# Shaping a nanobody against RsfS

The surface this nanobody covered on RsfS, a ribosomal silencing factor from Actinomycetota, spanned strands, a helical stretch and neighbouring loops. It mixed aromatic rings and leucines with charged side chains.

Target sequence: MTYRGDPSDTRELALAAAAIAYEKKAEDVVLLDMRGLVDYTDFLVICTGRTPRQTKAISEEIRHRLKKDMGVTPRRVEGEKEGDWILIDALDIVVHVFTPEARDFYRLDRLWREAPLEQFAPSPA

Starting nanobody: QVQLQESGGGLVQPGGSLRLSCAASGSITIFTLVGWYRQPPGKQREWVATILNDRIIDYADSVKGRFAISRDNAKNTVYLQMNDLKPEDTAVYYCNAANPTTHSWGQGTQVTVSS

Computed backbone of the complex, before any changes:
Amino acid sequence: MTYRGDPSDTRELALAAAAIAYEKKAEDVVLLDMRGLVDYTDFLVICTGRTPRQTKAISEEIRHRLKKDMGVTPRRVEGEKEGDWILIDALDIVVHVFTPEARDFYRLDRLWREAPLEQFAPSPA
Amino acid sequence: QVQLQESGGGLVQPGGSLRLSCAASGSITIFTLVGWYRQPPGKQREWVATILNDRIIDYADSVKGRFAISRDNAKNTVYLQMNDLKPEDTAVYYCNAANPTTHSWGQGTQVTVSS
Repeated sequence: MTYRGDPSDTRELALAAAAIAYEKKAEDVVLLDMRGLVDYTDFLVICTGRTPRQTKAISEEIRHRLKKDMGVTPRRVEGEKEGDWILIDALDIVVHVFTPEARDFYRLDRLWREAPLEQFAPSPA
Repeated sequence: QVQLQESGGGLVQPGGSLRLSCAASGSITIFTLVGWYRQPPGKQREWVATILNDRIIDYADSVKGRFAISRDNAKNTVYLQMNDLKPEDTAVYYCNAANPTTHSWGQGTQVTVSS
């Protein structure tokens, strides 16, 4: 199911990326509200793919559909070669796609304990 | 690939201070996690502190309030200021740097806290 938000609303952009990740079977999809905490982005989206192949598929789908559906082209993408940690920098949001082992080791979503955290749940039909 | 060089370890009395440095050769970005870990004698390596850019910092409970991690982007170096050192802080301290394209460990530096 495709989530469509207003790309000028940075929370809606983060929700759109989260929805795409969820559709690609990403696990533990969360949003962190970084506004007022850092200057480089408004929201983080953090999610887990079980294998590097799945993290790559999630990343490719997010990048494709953000461009096609919302007119947003990420500024940079890193980590796709290895696939244990993929970063999609779309300026107003940053998406992190981890394997479970990498997510546990790097503790990224725990590092920002003061950021409001929201578990992604898709909208009711 | 990022290469890391730790320095600043040594022998210090309880209550003393040391400043560890982790100099990186290669790119450290705002998305690079730099962490300090330590391995006490006969024990497994344990996490001490992490910094992401210059604002996002976390510490293990056992060192909170005594240790301070910081980053000098111009020197591509991360520091661990260790104050009020205790015998249980004795360990080999390792620097770790990770981002989506690299993951590196330093060689370690020995810290010994003894009378």

Residues are numbered sequentially along each chain, not by an antibody scheme. The starting binder met the target with all three binding loops, CDR1 to CDR3, and part of its framework. Every structure and binding outcome here was predicted by computer, not measured.

1. The model said that I56K and T101S together greatly strengthened the interface. In CDR2, Ile56 had rested against the target's Val38, Leu111 and Trp112. Lysine kept the last two contacts and added a salt bridge to Glu114, while CDR3's Ser101 only grazed the target, as threonine had. The new charge pair was the likelier cause, though neither substitution was tested alone. Both were carried forward.

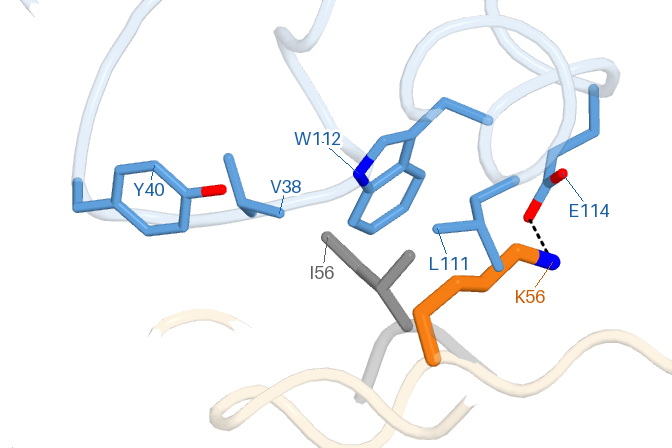
I56K, with the old side chain gray, the new one orange, and target residues including Leu111, Trp112 and Glu114 blue. Only one of the repeated predictions is pictured each time, with dashes for its possible hydrogen bonds; some don't hold up in repeat predictions, and the text doesn't count them.

2. With L33S, predicted binding suffered badly. Leu33 in CDR1 had lain against the target's Tyr106 and Leu108, whereas the small, polar serine hardly reached Tyr106. The binder also lost its hold on the target's Arg110, and new hydrogen bonds elsewhere apparently could not compensate. Leucine stayed.

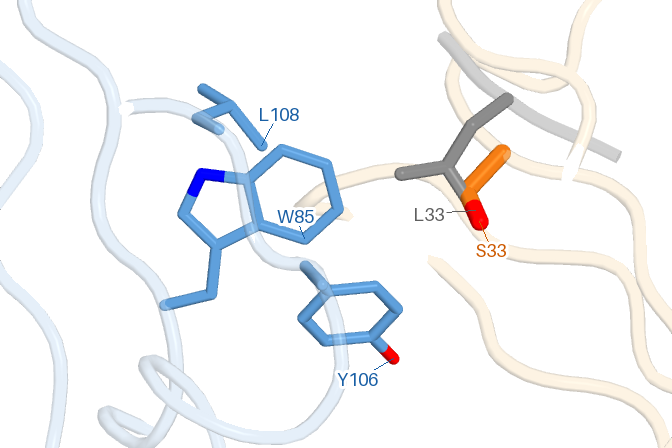
L33S beside the target's Trp85, Tyr106 and Leu108.

3. The variant with L33P and S101R seemed, in the model, to bind far less strongly than the best design so far. It could not be placed reliably, so no contacts explained the loss. Proline may have distorted CDR1, or arginine may have crowded CDR3. Neither was kept.

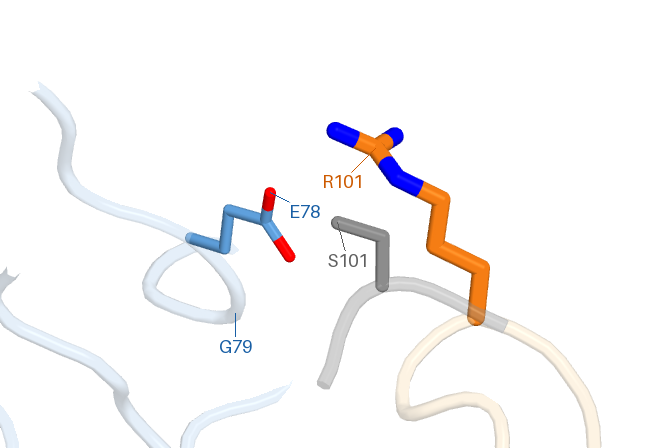
S101R laid onto the earlier design's pose, near the target's Glu78 and Gly79.

4. Predicted binding went up with H103K. His103 in CDR3 had by now only brushed the target's Tyr106, but lysine formed salt bridges with the target's Glu82 and Asp84. A long, positive side chain appeared to suit this acidic loop, and it was carried forward.

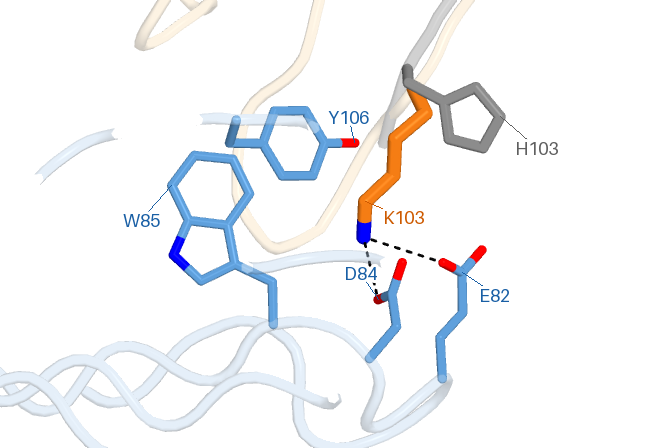
H103K with the target's Glu82, Asp84, Trp85 and Tyr106.

5. Bearing T32Y, N99S and T102Q, the binder was predicted to bind more strongly. Thr32 in CDR1 had touched only the target's Trp85, while tyrosine also reached Leu87, His96 and Leu108. In CDR3, position 99 remained marginal and position 102 made no lasting contact. The ring's wider coverage was a plausible cause, although it was not isolated. All three substitutions joined the best design so far.

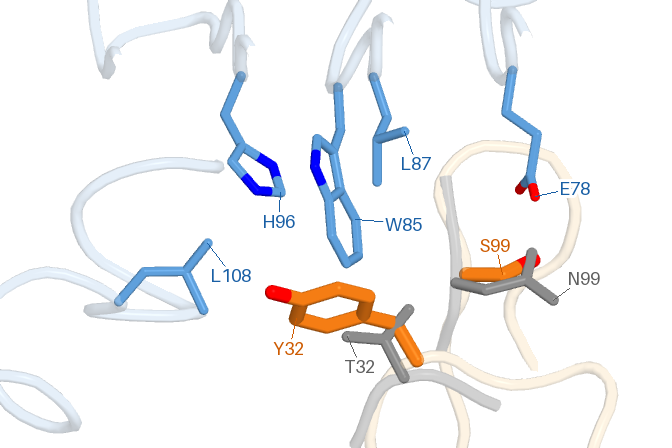
T32Y and N99S among the target's Glu78, Trp85, Leu87, His96 and Leu108.

6. According to the model, P100R severely weakened the interface. Pro100 in CDR3 had nestled against the target's strand residues Glu78, Trp85 and Leu87. The arginine variant had no trustworthy pose, so a poor fit for its long, charged side chain could only be inferred. Proline stayed.

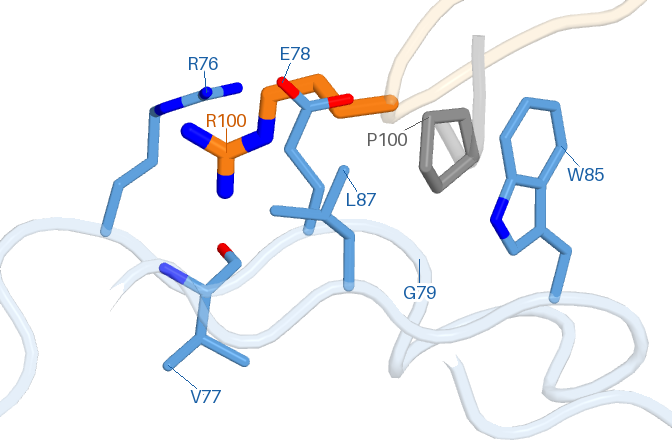
P100R laid onto the earlier design's pose, near the target's Glu78, Trp85 and Leu87.

7. As for Y32V with D54Y, computed binding suffered. Valine kept only the target's Trp85, giving up Leu87, His96 and Leu108. In CDR2, Asp54 had touched and hydrogen-bonded to the target's Tyr40, while its replacement found no steady partner. Either loss could have mattered, and the pair was dropped.

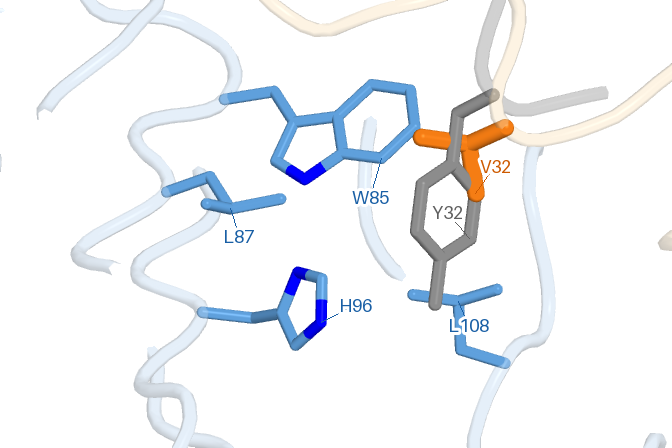
Y32V with the target's Trp85, Leu87, His96 and Leu108.

8. The D58H and K103V variant was predicted to bind much less strongly than the best design so far. Asp58 in CDR2 had formed salt bridges with the target's Arg110 and Arg113, whereas histidine settled against Leu111 and Trp112. Valine gave up the bridges to the target's Glu82 and Asp84. Losing charge pairing at both sites probably explained the fall, and neither change was kept.

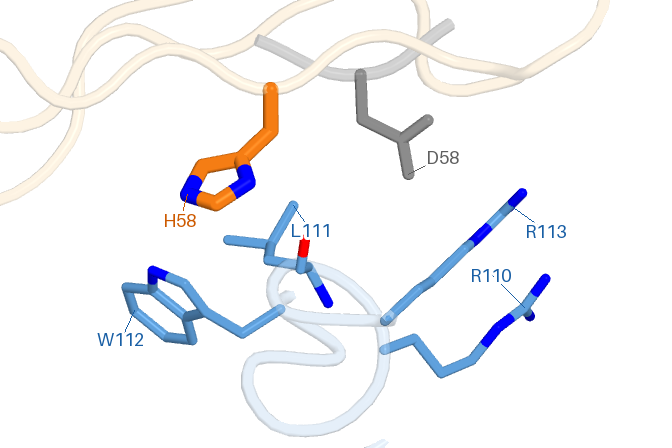
D58H beside the target's Arg110, Leu111, Trp112 and Arg113.

9. Expected binding went down sharply with P100V. Valine still met the target's Glu78 and Trp85 and added Gly79, but lost Leu87. A small hydrophobic side chain was apparently not enough, suggesting that proline's ring shape or backbone rigidity mattered. Proline was retained.

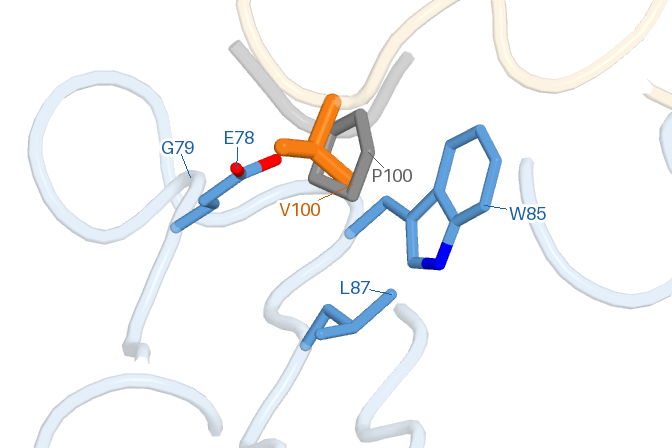
P100V against the target's Glu78, Gly79, Trp85 and Leu87.

10. Carrying S101D, the binder had about the same predicted strength. Ser101 had by this stage been hydrogen-bonding to the target's Glu78. Aspartate put a like charge against that glutamate but gained a hydrogen bond to the backbone of the target's Gly79. The effects may have cancelled, and serine stayed.

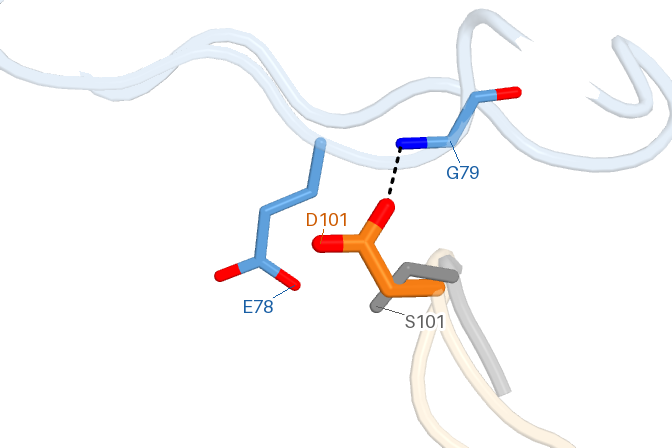
S101D next to the target's Glu78 and Gly79.

11. The model said that L52F, P100L and S101R greatly weakened the interface. Leu52 in CDR2 had sat against the target's Leu111 and Trp112, but the variant gave no dependable structure for comparison. The result matched earlier replacements of the binder's Pro100, though the other substitutions could have contributed. All were discarded.

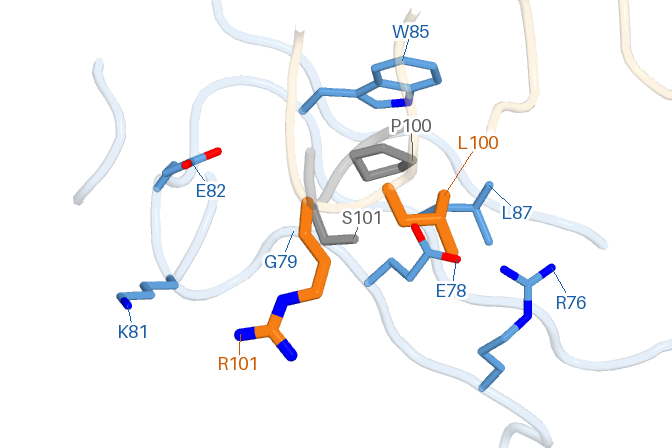
P100L and S101R laid onto the earlier design's pose, near the target's Glu78, Gly79, Trp85 and Leu87.

12. With K56S, D58E and S99L, predicted binding suffered heavily. Ser56 hydrogen-bonded to the target's Trp112 but lost the bridge to Glu114. Glu58 kept the target's Arg113 but not Arg110, which also parted from the binder's Trp47 and Tyr59. Leu99 remained peripheral. Charge alone may not have sufficed at position 58, though the effects could not be separated. The variant was dropped.

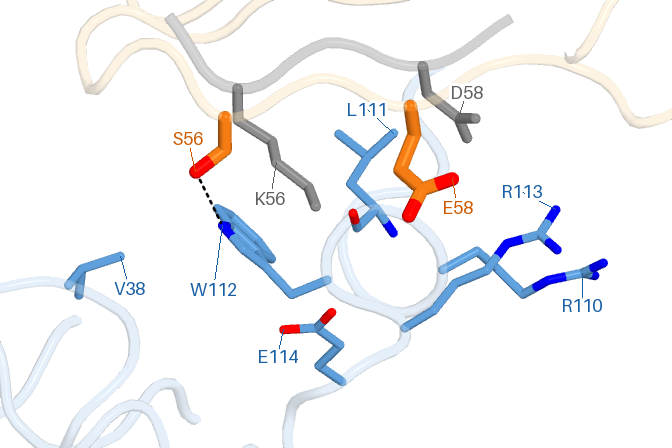
D58E and K56S with target residues including Arg110, Trp112, Arg113 and Glu114.

13. The P100W variant appeared, by prediction, to bind far more weakly than the best design so far. Tryptophan reached all of proline's partners, but the binder shifted. Its Tyr32 came off the target's Leu87 and His96, and its Asp54 no longer rested on Tyr40. The bulky ring probably displaced contacts elsewhere, and it was rejected.

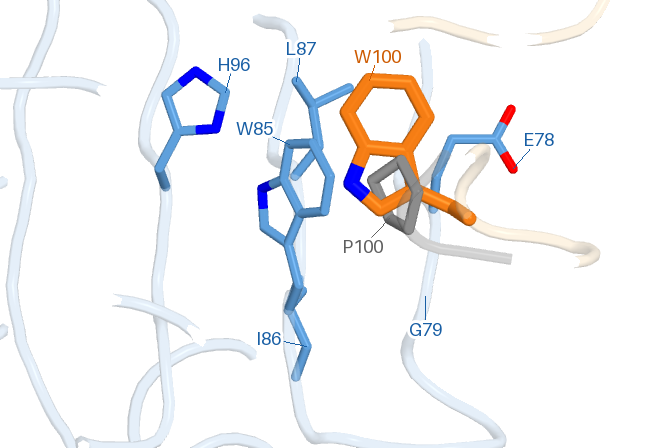
P100W among target residues including Glu78, Trp85, Leu87 and His96.

14. Computed binding went down with D58Y. Tyrosine lay against the target's Leu111 and Trp112 and hydrogen-bonded to Trp112 and Glu114. However, the arginine salt bridges disappeared, as did the bridge from the binder's Lys56 to the target's Glu114. The new contacts seemed a poor trade for those charge pairs, and aspartate stayed.

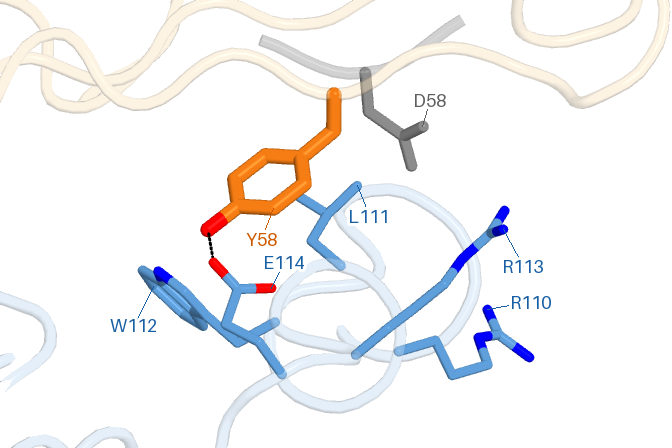
D58Y beside the target's Arg110, Leu111, Trp112, Arg113 and Glu114.

15. Bearing Y32W and L33M, the binder was expected to bind less strongly. Tryptophan kept the target's Trp85, Leu87 and His96 but missed Leu108, while methionine touched Tyr106 as leucine had. The missing contact or methionine's greater flexibility might have been responsible. Neither substitution was kept.

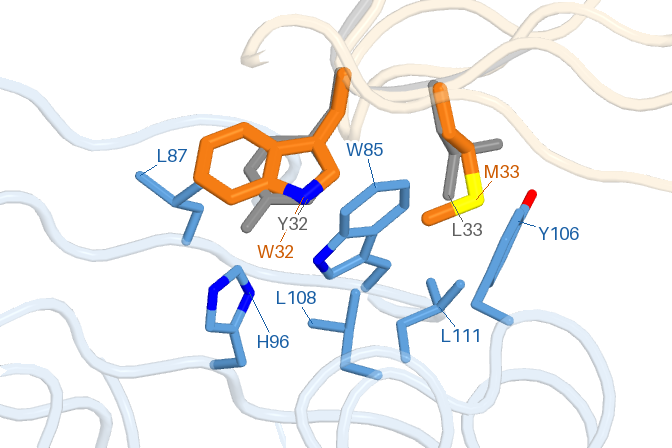
Y32W and L33M with target residues including Trp85, His96, Tyr106 and Leu108.

16. In the model, K103L weakened the interface. Leucine could not pair with the target's Glu82 and Asp84 and merely skimmed Tyr106, much as histidine once had. This single substitution supported the case for a positive charge here, and lysine stayed.

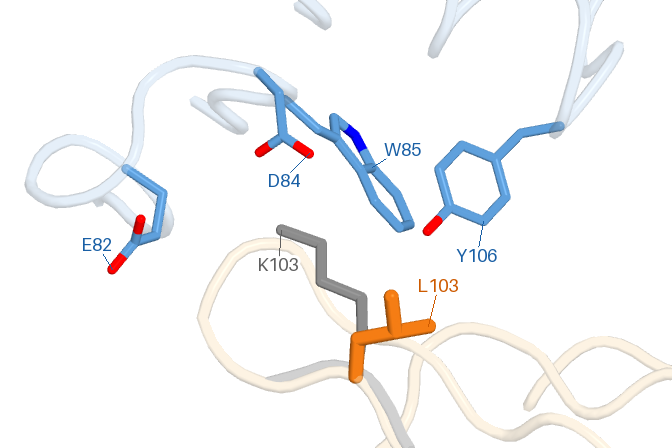
K103L near the target's Glu82, Asp84, Trp85 and Tyr106.

17. For L33E with D58Y, predicted binding suffered greatly. Glu33 brought a charge near the target's Trp85, Tyr106 and Leu108 while scarcely touching them, and Tyr58 again gave up the arginine bridges. The loss exceeded that of D58Y alone, suggesting that glutamate added its own cost. Both were dropped.

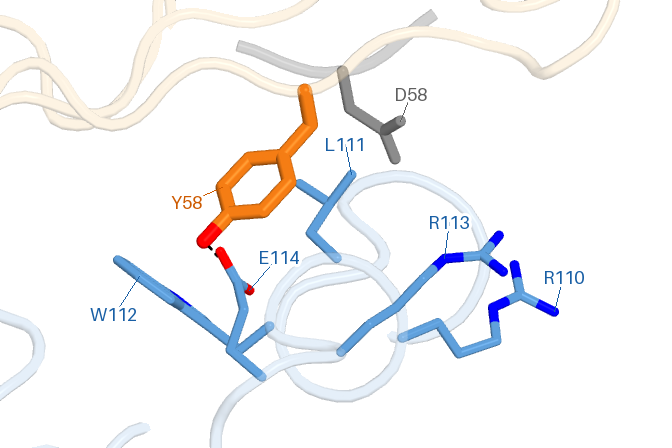
D58Y with the target's Arg110 through Glu114.

18. The D58I and A98L variant was modelled as binding far less strongly than the best design so far. Isoleucine kept only the target's Leu111. In CDR3, Leu98 met the target's Tyr106 as alanine had, but the binder moved and its framework Tyr37 left the target's Phe105. Lost charge and added bulk may both have contributed, and neither change was kept.

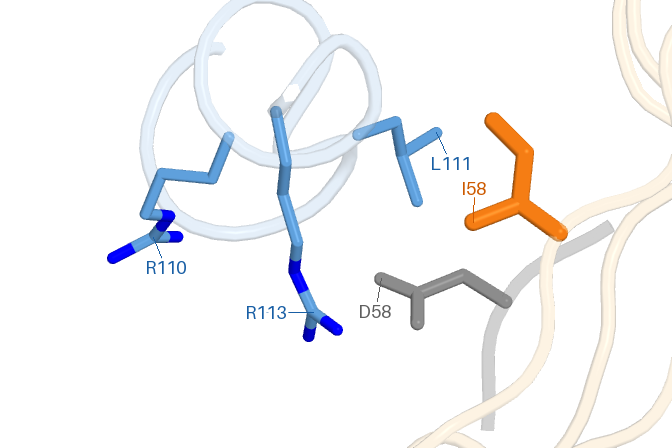
D58I beside the target's Arg110, Leu111 and Arg113.

19. Predicted binding fell steeply with T50I and D54Y. These CDR2 positions still touched the target's Leu111 and Tyr40, respectively, but the hydrogen bond to Tyr40 was gone. The target's Arg110 also separated from the binder's Trp47, Asp58 and Tyr59, perhaps because the larger side chains disturbed the local fit. The pair was discarded.

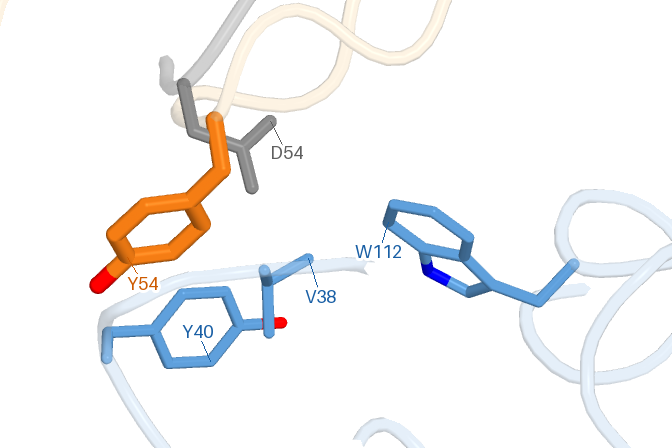
D54Y near the target's Val38, Tyr40 and Trp112.

The best design overall was variant 5, carrying T32Y, I56K, N99S, T101S, T102Q and H103K. It was predicted to bind far more strongly than the start, with a confidently modelled interface.

Final sequence: QVQLQESGGGLVQPGGSLRLSCAASGSITIFYLVGWYRQPPGKQREWVATILNDRKIDYADSVKGRFAISRDNAKNTVYLQMNDLKPEDTAVYYCNAASPSQKSWGQGTQVTVSS

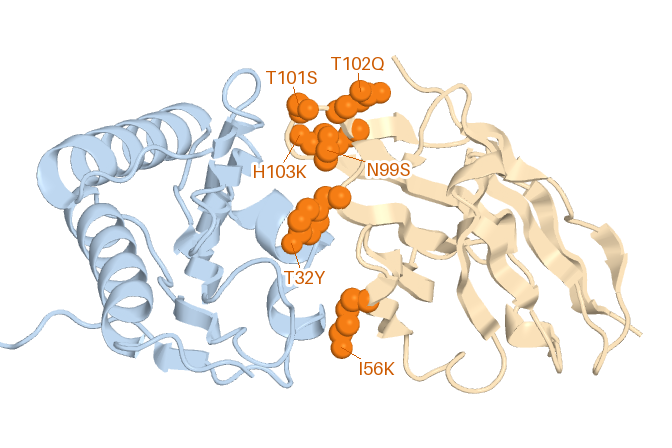
The final complex, with the target pale blue, the binder pale orange and side chains that differ from the start as orange spheres.

Against this target, the predictions favored close hydrophobic packing flanked by matched charges. The packing came from the binder's Tyr32 and Pro100 on the target's Trp85 and Leu87, its Leu33 and Ala98 on Tyr106, and its Thr50 and Leu52 on Leu111. The favored charges were lysine at binder position 103 for the target's Glu82 and Asp84, aspartate at 58 for Arg110 and Arg113, and probably lysine at 56 for Glu114. Binder position 101 accepted either serine or aspartate.

The predictions argued against replacing the binder's Pro100, making position 33 polar, or removing the charge at 58 or 103. Extra bulk gave no assurance of a gain, since several larger side chains kept their local partners while contacts elsewhere came apart, especially around the target's Arg110.